A glutamate lying between two histidines, in the motif typical of zinc peptidases, marked the binding site on the target, an ImmA/IrrE family metallo-endopeptidase from Eubacteriales. All structures and binding outcomes described here were predicted by computation, and none came from an assay.

Target sequence: MKTLFKIYEELYKAGVKVYSYNLCDTPAVTIEANKQYAIFFNPNAIHSLADETCIAAHEAGHIMTGTTHKVNSPCEIVARHEEKASRWAIQHVVPHEEYIHALHNGICEVWDLAEYFCVTESFMRKAIHYYQMLEQNES

Starting minibinder, 72 residues: SKEYELKVDKLIEEAFFEAAPLYVALKNAPDSEKDKVIKELEELEEKLKKEVKKANKEYGGDIDVDLYFSFN

In silico complex, binder last:
Amino acid sequence: MKTLFKIYEELYKAGVKVYSYNLCDTPAVTIEANKQYAIFFNPNAIHSLADETCIAAHEAGHIMTGTTHKVNSPCEIVARHEEKASRWAIQHVVPHEEYIHALHNGICEVWDLAEYFCVTESFMRKAIHYYQMLEQNES
Amino acid sequence: SKEYELKVDKLIEEAFFEAAPLYVALKNAPDSEKDKVIKELEELEEKLKKEVKKANKEYGGDIDVDLYFSFN
Repeated sequence: MKTLFKIYEELYKAGVKVYSYNLCDTPAVTIEANKQYAIFFNPNAIHSLADETCIAAHEAGHIMTGTTHKVNSPCEIVARHEEKASRWAIQHVVPHEEYIHALHNGICEVWDLAEYFCVTESFMRKAIHYYQMLEQNES
Repeated sequence: SKEYELKVDKLIEEAFFEAAPLYVALKNAPDSEKDKVIKELEELEEKLKKEVKKANKEYGGDIDVDLYFSFN
């Protein structure tokens, strides 16, 4: 709950417009022109608070890291942009210090961590993988 | 001017509402149909550019726009 409100507060401070729109089965799309941003959220494809938190954090990640792109952008550019946005989202929803603290308190199963951080299990698996890769690269 | 900025802001917002379903269509289109949707998005961007050019001429402004996007 608090994390989602903080994300929306940051979006509001950045001047980002937020709309509800029927996007079929797509959860969200972010559009930018002249440094003006809008996020279109699809209520029909967002099924829980955990789901909404993960989707909102990812879109905010694109805005905060400047990783929007053109329709014809090369796949390599799009992939790097998605990685930057995902990294921002993970760091803001599952902060590294809080993740380590949770592990030390015996909260270590994916479902338990996901409940603890109020995120989807899919998102939590991404966060765990990301932090494990960071630890492998730090000696 | 404030009138100019509000005019451009409104044009951009209208383009966002037109673009959103096209971006979704692009995501969902089979590879054989993606070029058609890309062309529709390029036409929408060109329409927005023309509308902003008209506002620039009317108000003495110089804003130039491009459309950018991202998905979940």

The binder met the target with two helices and a terminal strand. Each trial was compared with the reference, the best design up to that point, and its edits were discarded unless they improved on it.

In trial 1, the Phe17→Tyr + Ser70→Glu variant was predicted to bind less favorably than the starting design. Tyr17, on the first helix, still rested against target Tyr19 and Phe40. Glu70, on the strand, gained a hydrogen bond to target His58 but approached target Glu59 and Glu82, so repulsion between acids was the likelier cause.

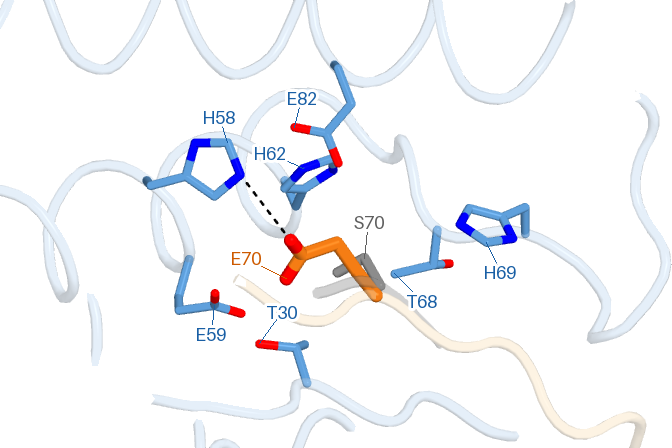
Ser70→Glu, with the old side chain in gray, the new one in orange, and target residues including His58, Glu59 and Glu82 in blue. Dashes in these pictures mark polar contacts in a single prediction; a bond that most other predictions lack is treated as absent in the text.

In trial 2, Phe16→Glu + Leu67→His was predicted to be detrimental to binding. Phe16, on the first helix, had covered target Ile31 to Ala33, Gln36 to Ala38, and Phe40. Glutamate retained only Ile31 and Phe40, and its new salt bridge to target Lys17 apparently could not replace the ring's packing. Binder loop residue 67 remained peripheral.

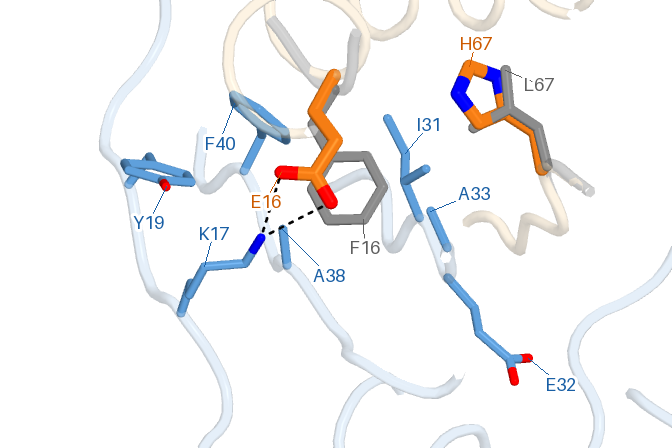
Phe16→Glu + Leu67→His with target Lys17, Ile31, Ala33 and Phe40.

In trial 3, Glu45→Pro + Phe69→Leu pushed computed binding sharply downward. Proline removed a salt bridge to target Lys70 and, having no backbone amide hydrogen, may have destabilized the second helix. On the strand, Leu69 kept its backbone bond to target His69 and reached Ile31, but stopped packing against His69 and Lys70. Either edit could have contributed.

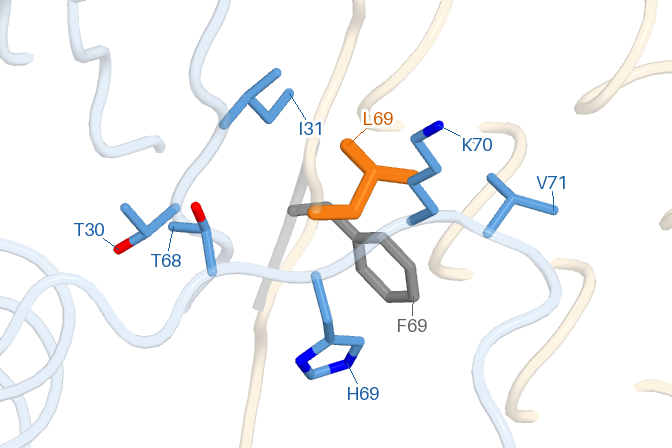
Phe69→Leu beside target Ile31, His69, Lys70 and Val71.

In trial 4, the Phe16→Leu + Tyr23→Phe variant was computed to bind less favorably than the reference. Leu16 reached only target Ile31 and Phe40, while Phe23, further along the helix, kept target Val29 and Val71 but lost Ile31. Leucine, though hydrophobic, probably offered too little surface for the broad patch.

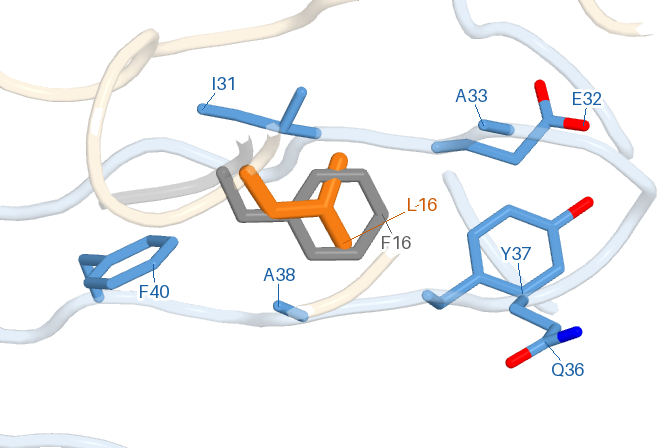
Phe16→Leu facing target Ile31, Ala33, Ala38 and Phe40.

For modelled binding, Asp9→Ser + Ala20→Leu + Leu41→Ile was beneficial in trial 5. On the first helix, Ala20 had touched only target Phe40, whereas leucine also reached Tyr21, Leu23, Val29 and Ile31. Ser9 formed hydrogen bonds to target Gln36, which aspartate had merely grazed, and Ile41, on the second helix, stayed against target Val71. Filling the hydrophobic hollow plausibly helped most, although no edit was tested alone. This variant became the reference.

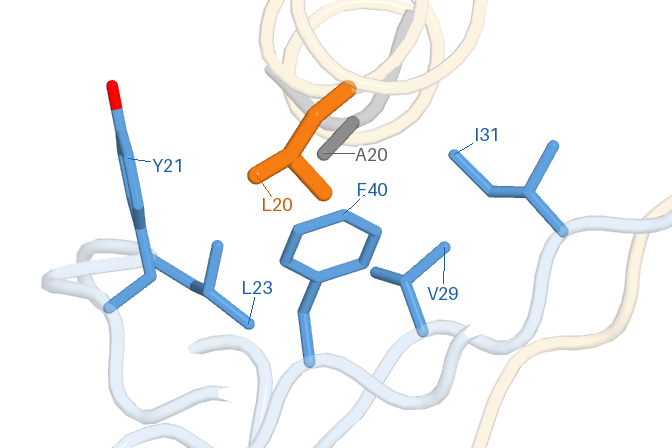
Ala20→Leu among target Tyr21, Leu23, Val29, Ile31 and Phe40.

In trial 6, Lys27→Arg + Ile41→Leu left predicted binding essentially where it was. Both edits conserved chemistry and contacts: the long basic side chain on the first helix still lay against target Thr26, and the aliphatic one against target Val71.

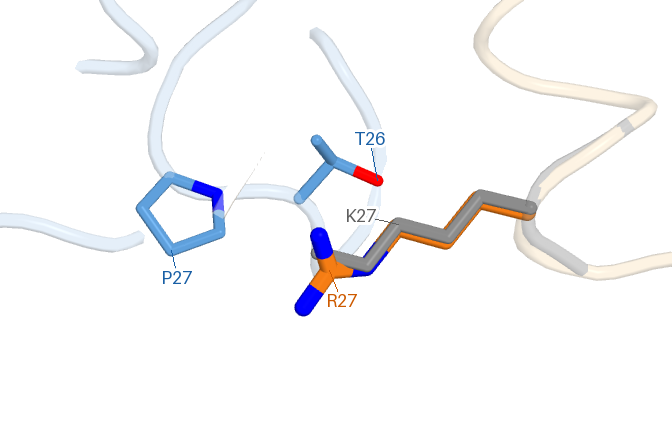
Lys27→Arg beside target Thr26 and Pro27.

In trial 7, the Phe69→Lys + Ser70→Thr variant was predicted to bind about as favorably as the reference. Lys69 exchanged packing on target His69, Lys70 and Val71 for a hydrogen bond to His69. Thr70 preserved serine's bond to target Glu59 and added contact with target Thr68. Both kept their backbone pairing, which may explain the tolerance.

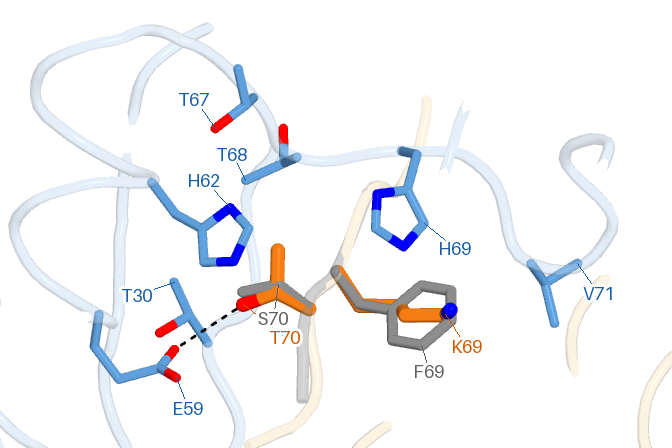
Phe69→Lys + Ser70→Thr with target Thr30, Glu59, His62 and His69.

In trial 8, Tyr23→His + Phe69→Leu + Asn72→Asp was computed to be detrimental. The binder's terminal asparagine had hydrogen-bonded to target Ala28, Ile55 and Glu59. Aspartate bonded to target His58 instead and placed a negative charge near Glu59 and Glu82, recalling trial 1. His23 and Leu69 also lost packing around target Ile31 and His69 to Val71, so repulsion may have been only part of the cost.

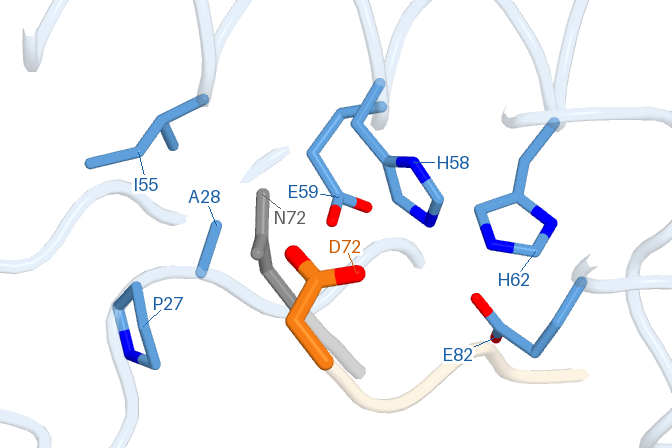
Asn72→Asp near target Ala28, His58, Glu59 and Glu82.

In trial 9, Leu20→Asp + Glu42→Lys + Phe71→Leu drove predicted binding far downward. The variant could not be placed reliably on the target, leaving its contacts unknown. In the reference, Leu20 filled the hydrophobic hollow, Glu42 on the second helix scarcely reached the target, and Phe71 on the strand leaned on target Val29. The cost of burying a charge at position 20 was a reasonable, unproven explanation.

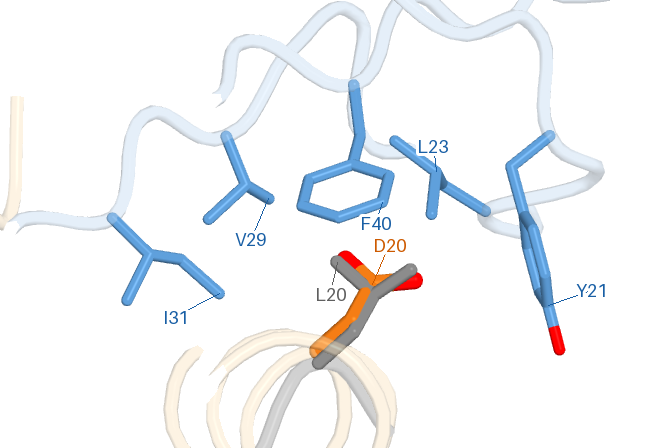
Leu20→Asp, overlaid on the reference pose, with target Tyr21, Leu23, Val29, Ile31 and Phe40.

In trial 10, the Ile12→Val + Leu20→Phe + Phe69→Tyr variant roughly matched the reference in modelled binding. Val12, on the first helix, retained target Ala33 and Gln36, and Tyr69 reproduced the old ring's contacts. Phe20 kept target Tyr21, Leu23 and Phe40 but lost Val29 and Ile31, suggesting that the hollow accepted extra bulk without rewarding it.

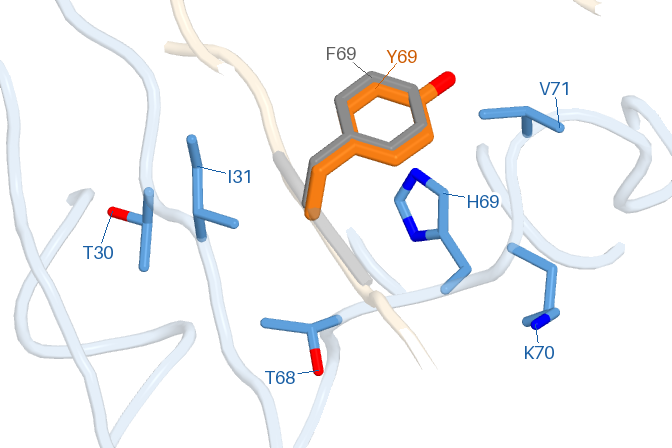
Phe69→Tyr alongside target His69, Lys70 and Val71.

For predicted binding, Phe17→Tyr + Ile38→Lys + Ile41→Val was neutral in trial 11. Tyr17 held target Phe40 but lost Tyr19, as did binder Glu13. Both new residues on the second helix still touched target Val71, the lysine presumably through its hydrocarbon stem.

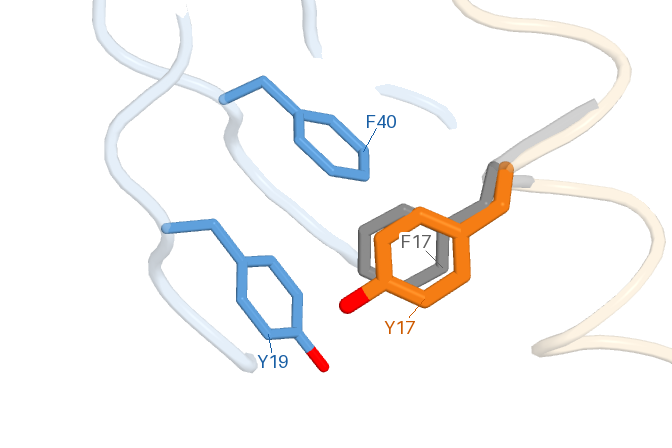
Phe17→Tyr beside target Tyr19 and Phe40.

In trial 12, Ile12→Met + Glu45→Asp + Phe71→Tyr hardly moved computed binding. The longer Met12 additionally reached target Asn34, the shorter Asp45 maintained the salt bridge to target Lys70, and Tyr71 stayed on target Val29. Each replacement appeared to do its predecessor's job.

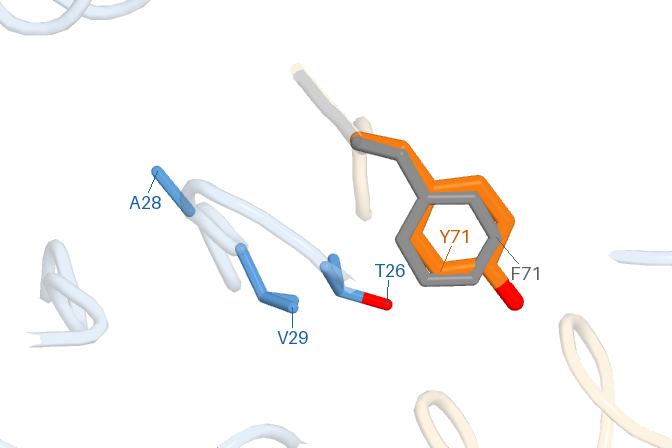
Phe71→Tyr near target Thr26, Ala28 and Val29.

In trial 13, the Ser9→Lys + Phe16→Ala + Leu67→Ser variant was computed to bind far less favorably than the reference. Of the patch beneath the ring, Ala16 touched only target Ile31. Lys9 lost the hydrogen bonds to target Gln36, Ser67 stayed marginal, and binder Glu45 lost its salt bridge. Removal of the aromatic ring probably weighed heavily, consistent with trials 2 and 4.

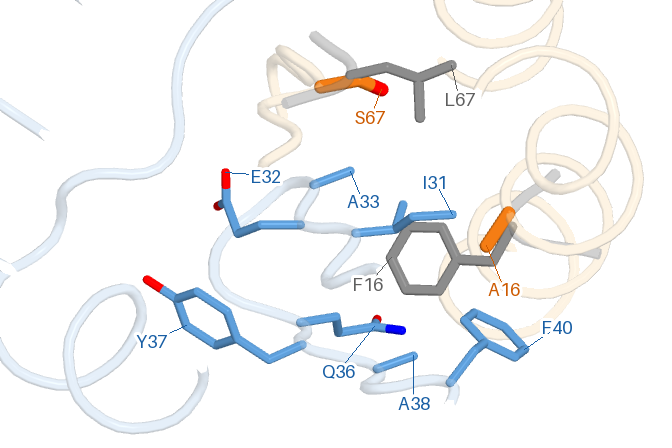
Phe16→Ala + Leu67→Ser with target Ile31, Glu32, Ala33 and Gln36.

In trial 14, Lys27→Ser + Tyr68→Val + Phe71→Trp was detrimental to modelled binding. Ser27 replaced packing on target Thr26 with a hydrogen bond, while strand residues Val68 and Trp71 kept their partners, so the direct contacts explained little. The cost may have arisen elsewhere: binder Asn72 lost its bonds to target Ile55 and Glu59, and binder Tyr23 left target Val71.

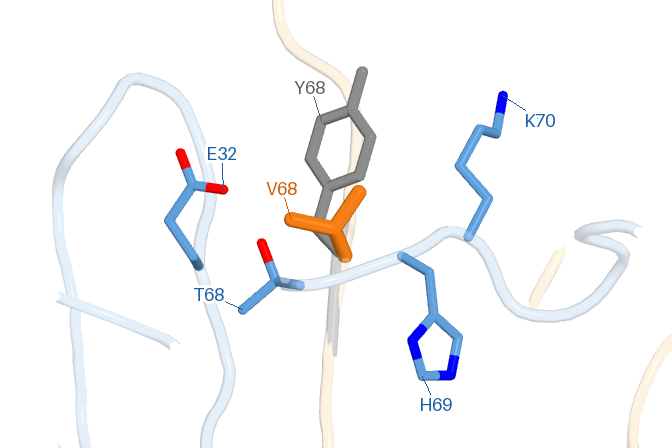
Tyr68→Val against target Glu32, Thr68, His69 and Lys70.

In trial 15, Phe16→Leu + Asn28→Ala + Leu67→Asp sent predicted binding steeply downward. Leu16 touched only target Ile31 and Glu32, and binder position 28 made no stable contact before or after. The strand's backbone bond to target Glu32 moved from Tyr68 to Ser70, and both salt bridges to target Lys70 vanished. Asp67 barely met the target, but its charge may have unsettled the loop leading into the strand, which would explain a larger loss than in trial 4.

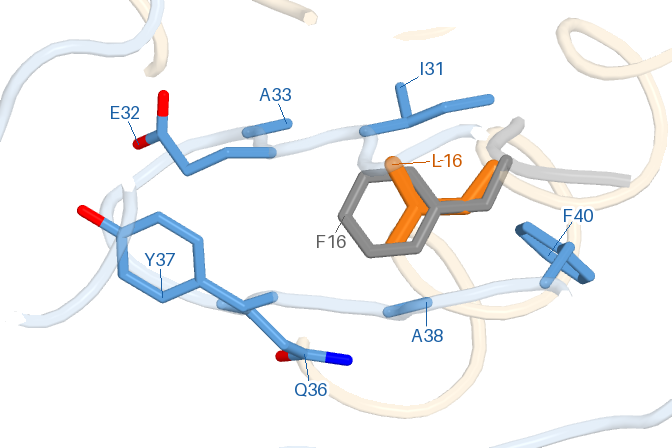
Phe16→Leu opposite target Ile31, Glu32, Tyr37 and Phe40.

In trial 16, the Tyr68→Thr + Asn72→Ser variant was predicted to bind more favorably than the reference. Binder Thr68 kept the backbone pairing with target Glu32 and added hydrogen bonds to that residue and to the target's own Thr68. Ser72 gave up contacts with target Pro27, Ile55 and His58, but stayed paired with Ala28 and gained another bond to Glu59. Small hydroxyl side chains seemed to suit these acidic surroundings, although their separate contributions were unresolved. Both edits were kept.

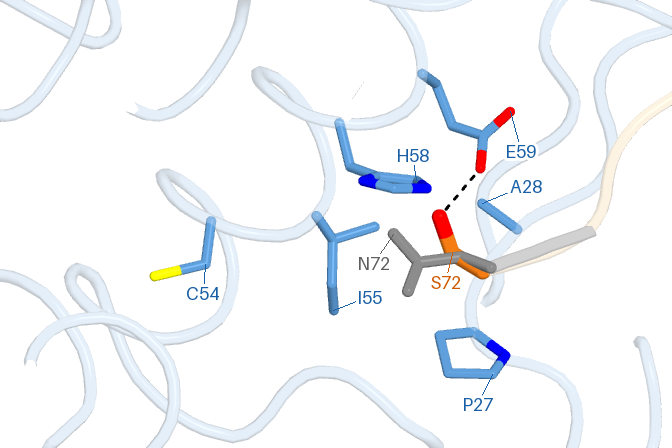
Asn72→Ser among target Ala28, Ile55, His58 and Glu59.

The best design therefore carried Asp9→Ser + Ala20→Leu + Leu41→Ile + Tyr68→Thr + Asn72→Ser. It was predicted to bind far better than the start, with a confidently modelled interface.

Final sequence: SKEYELKVSKLIEEAFFEALPLYVALKNAPDSEKDKVIKEIEELEEKLKKEVKKANKEYGGDIDVDLTFSFS

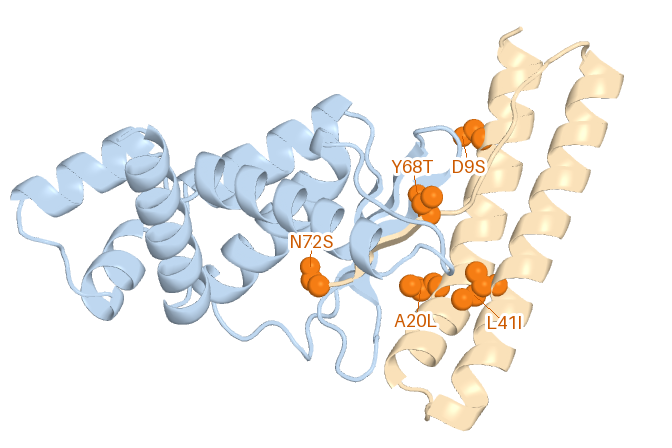
The final complex, with the target in pale blue, the binder in pale orange, and side chains that differ from the start as orange spheres.

Against this target, the predictions favored a first helix with phenylalanine at position 16 and a large hydrophobic residue at 20, covering the surface around target Ile31 and Phe40, accompanied by serine at 9 bonding to target Gln36. They also favored a strand and terminus paired with the target backbone, bearing small hydroxyl side chains at 68, 70 and 72, while acids at binder positions 45 and 66 flanked target Lys70. Binder positions 12, 17, 27, 38, 41, 69 and 71 tolerated some substitution. The changes to avoid, each inferred from combined edits, were removing the ring at 16, placing an acid at 20 or 67, putting proline in the second helix, and bringing negative side chains near target Glu59 and Glu82.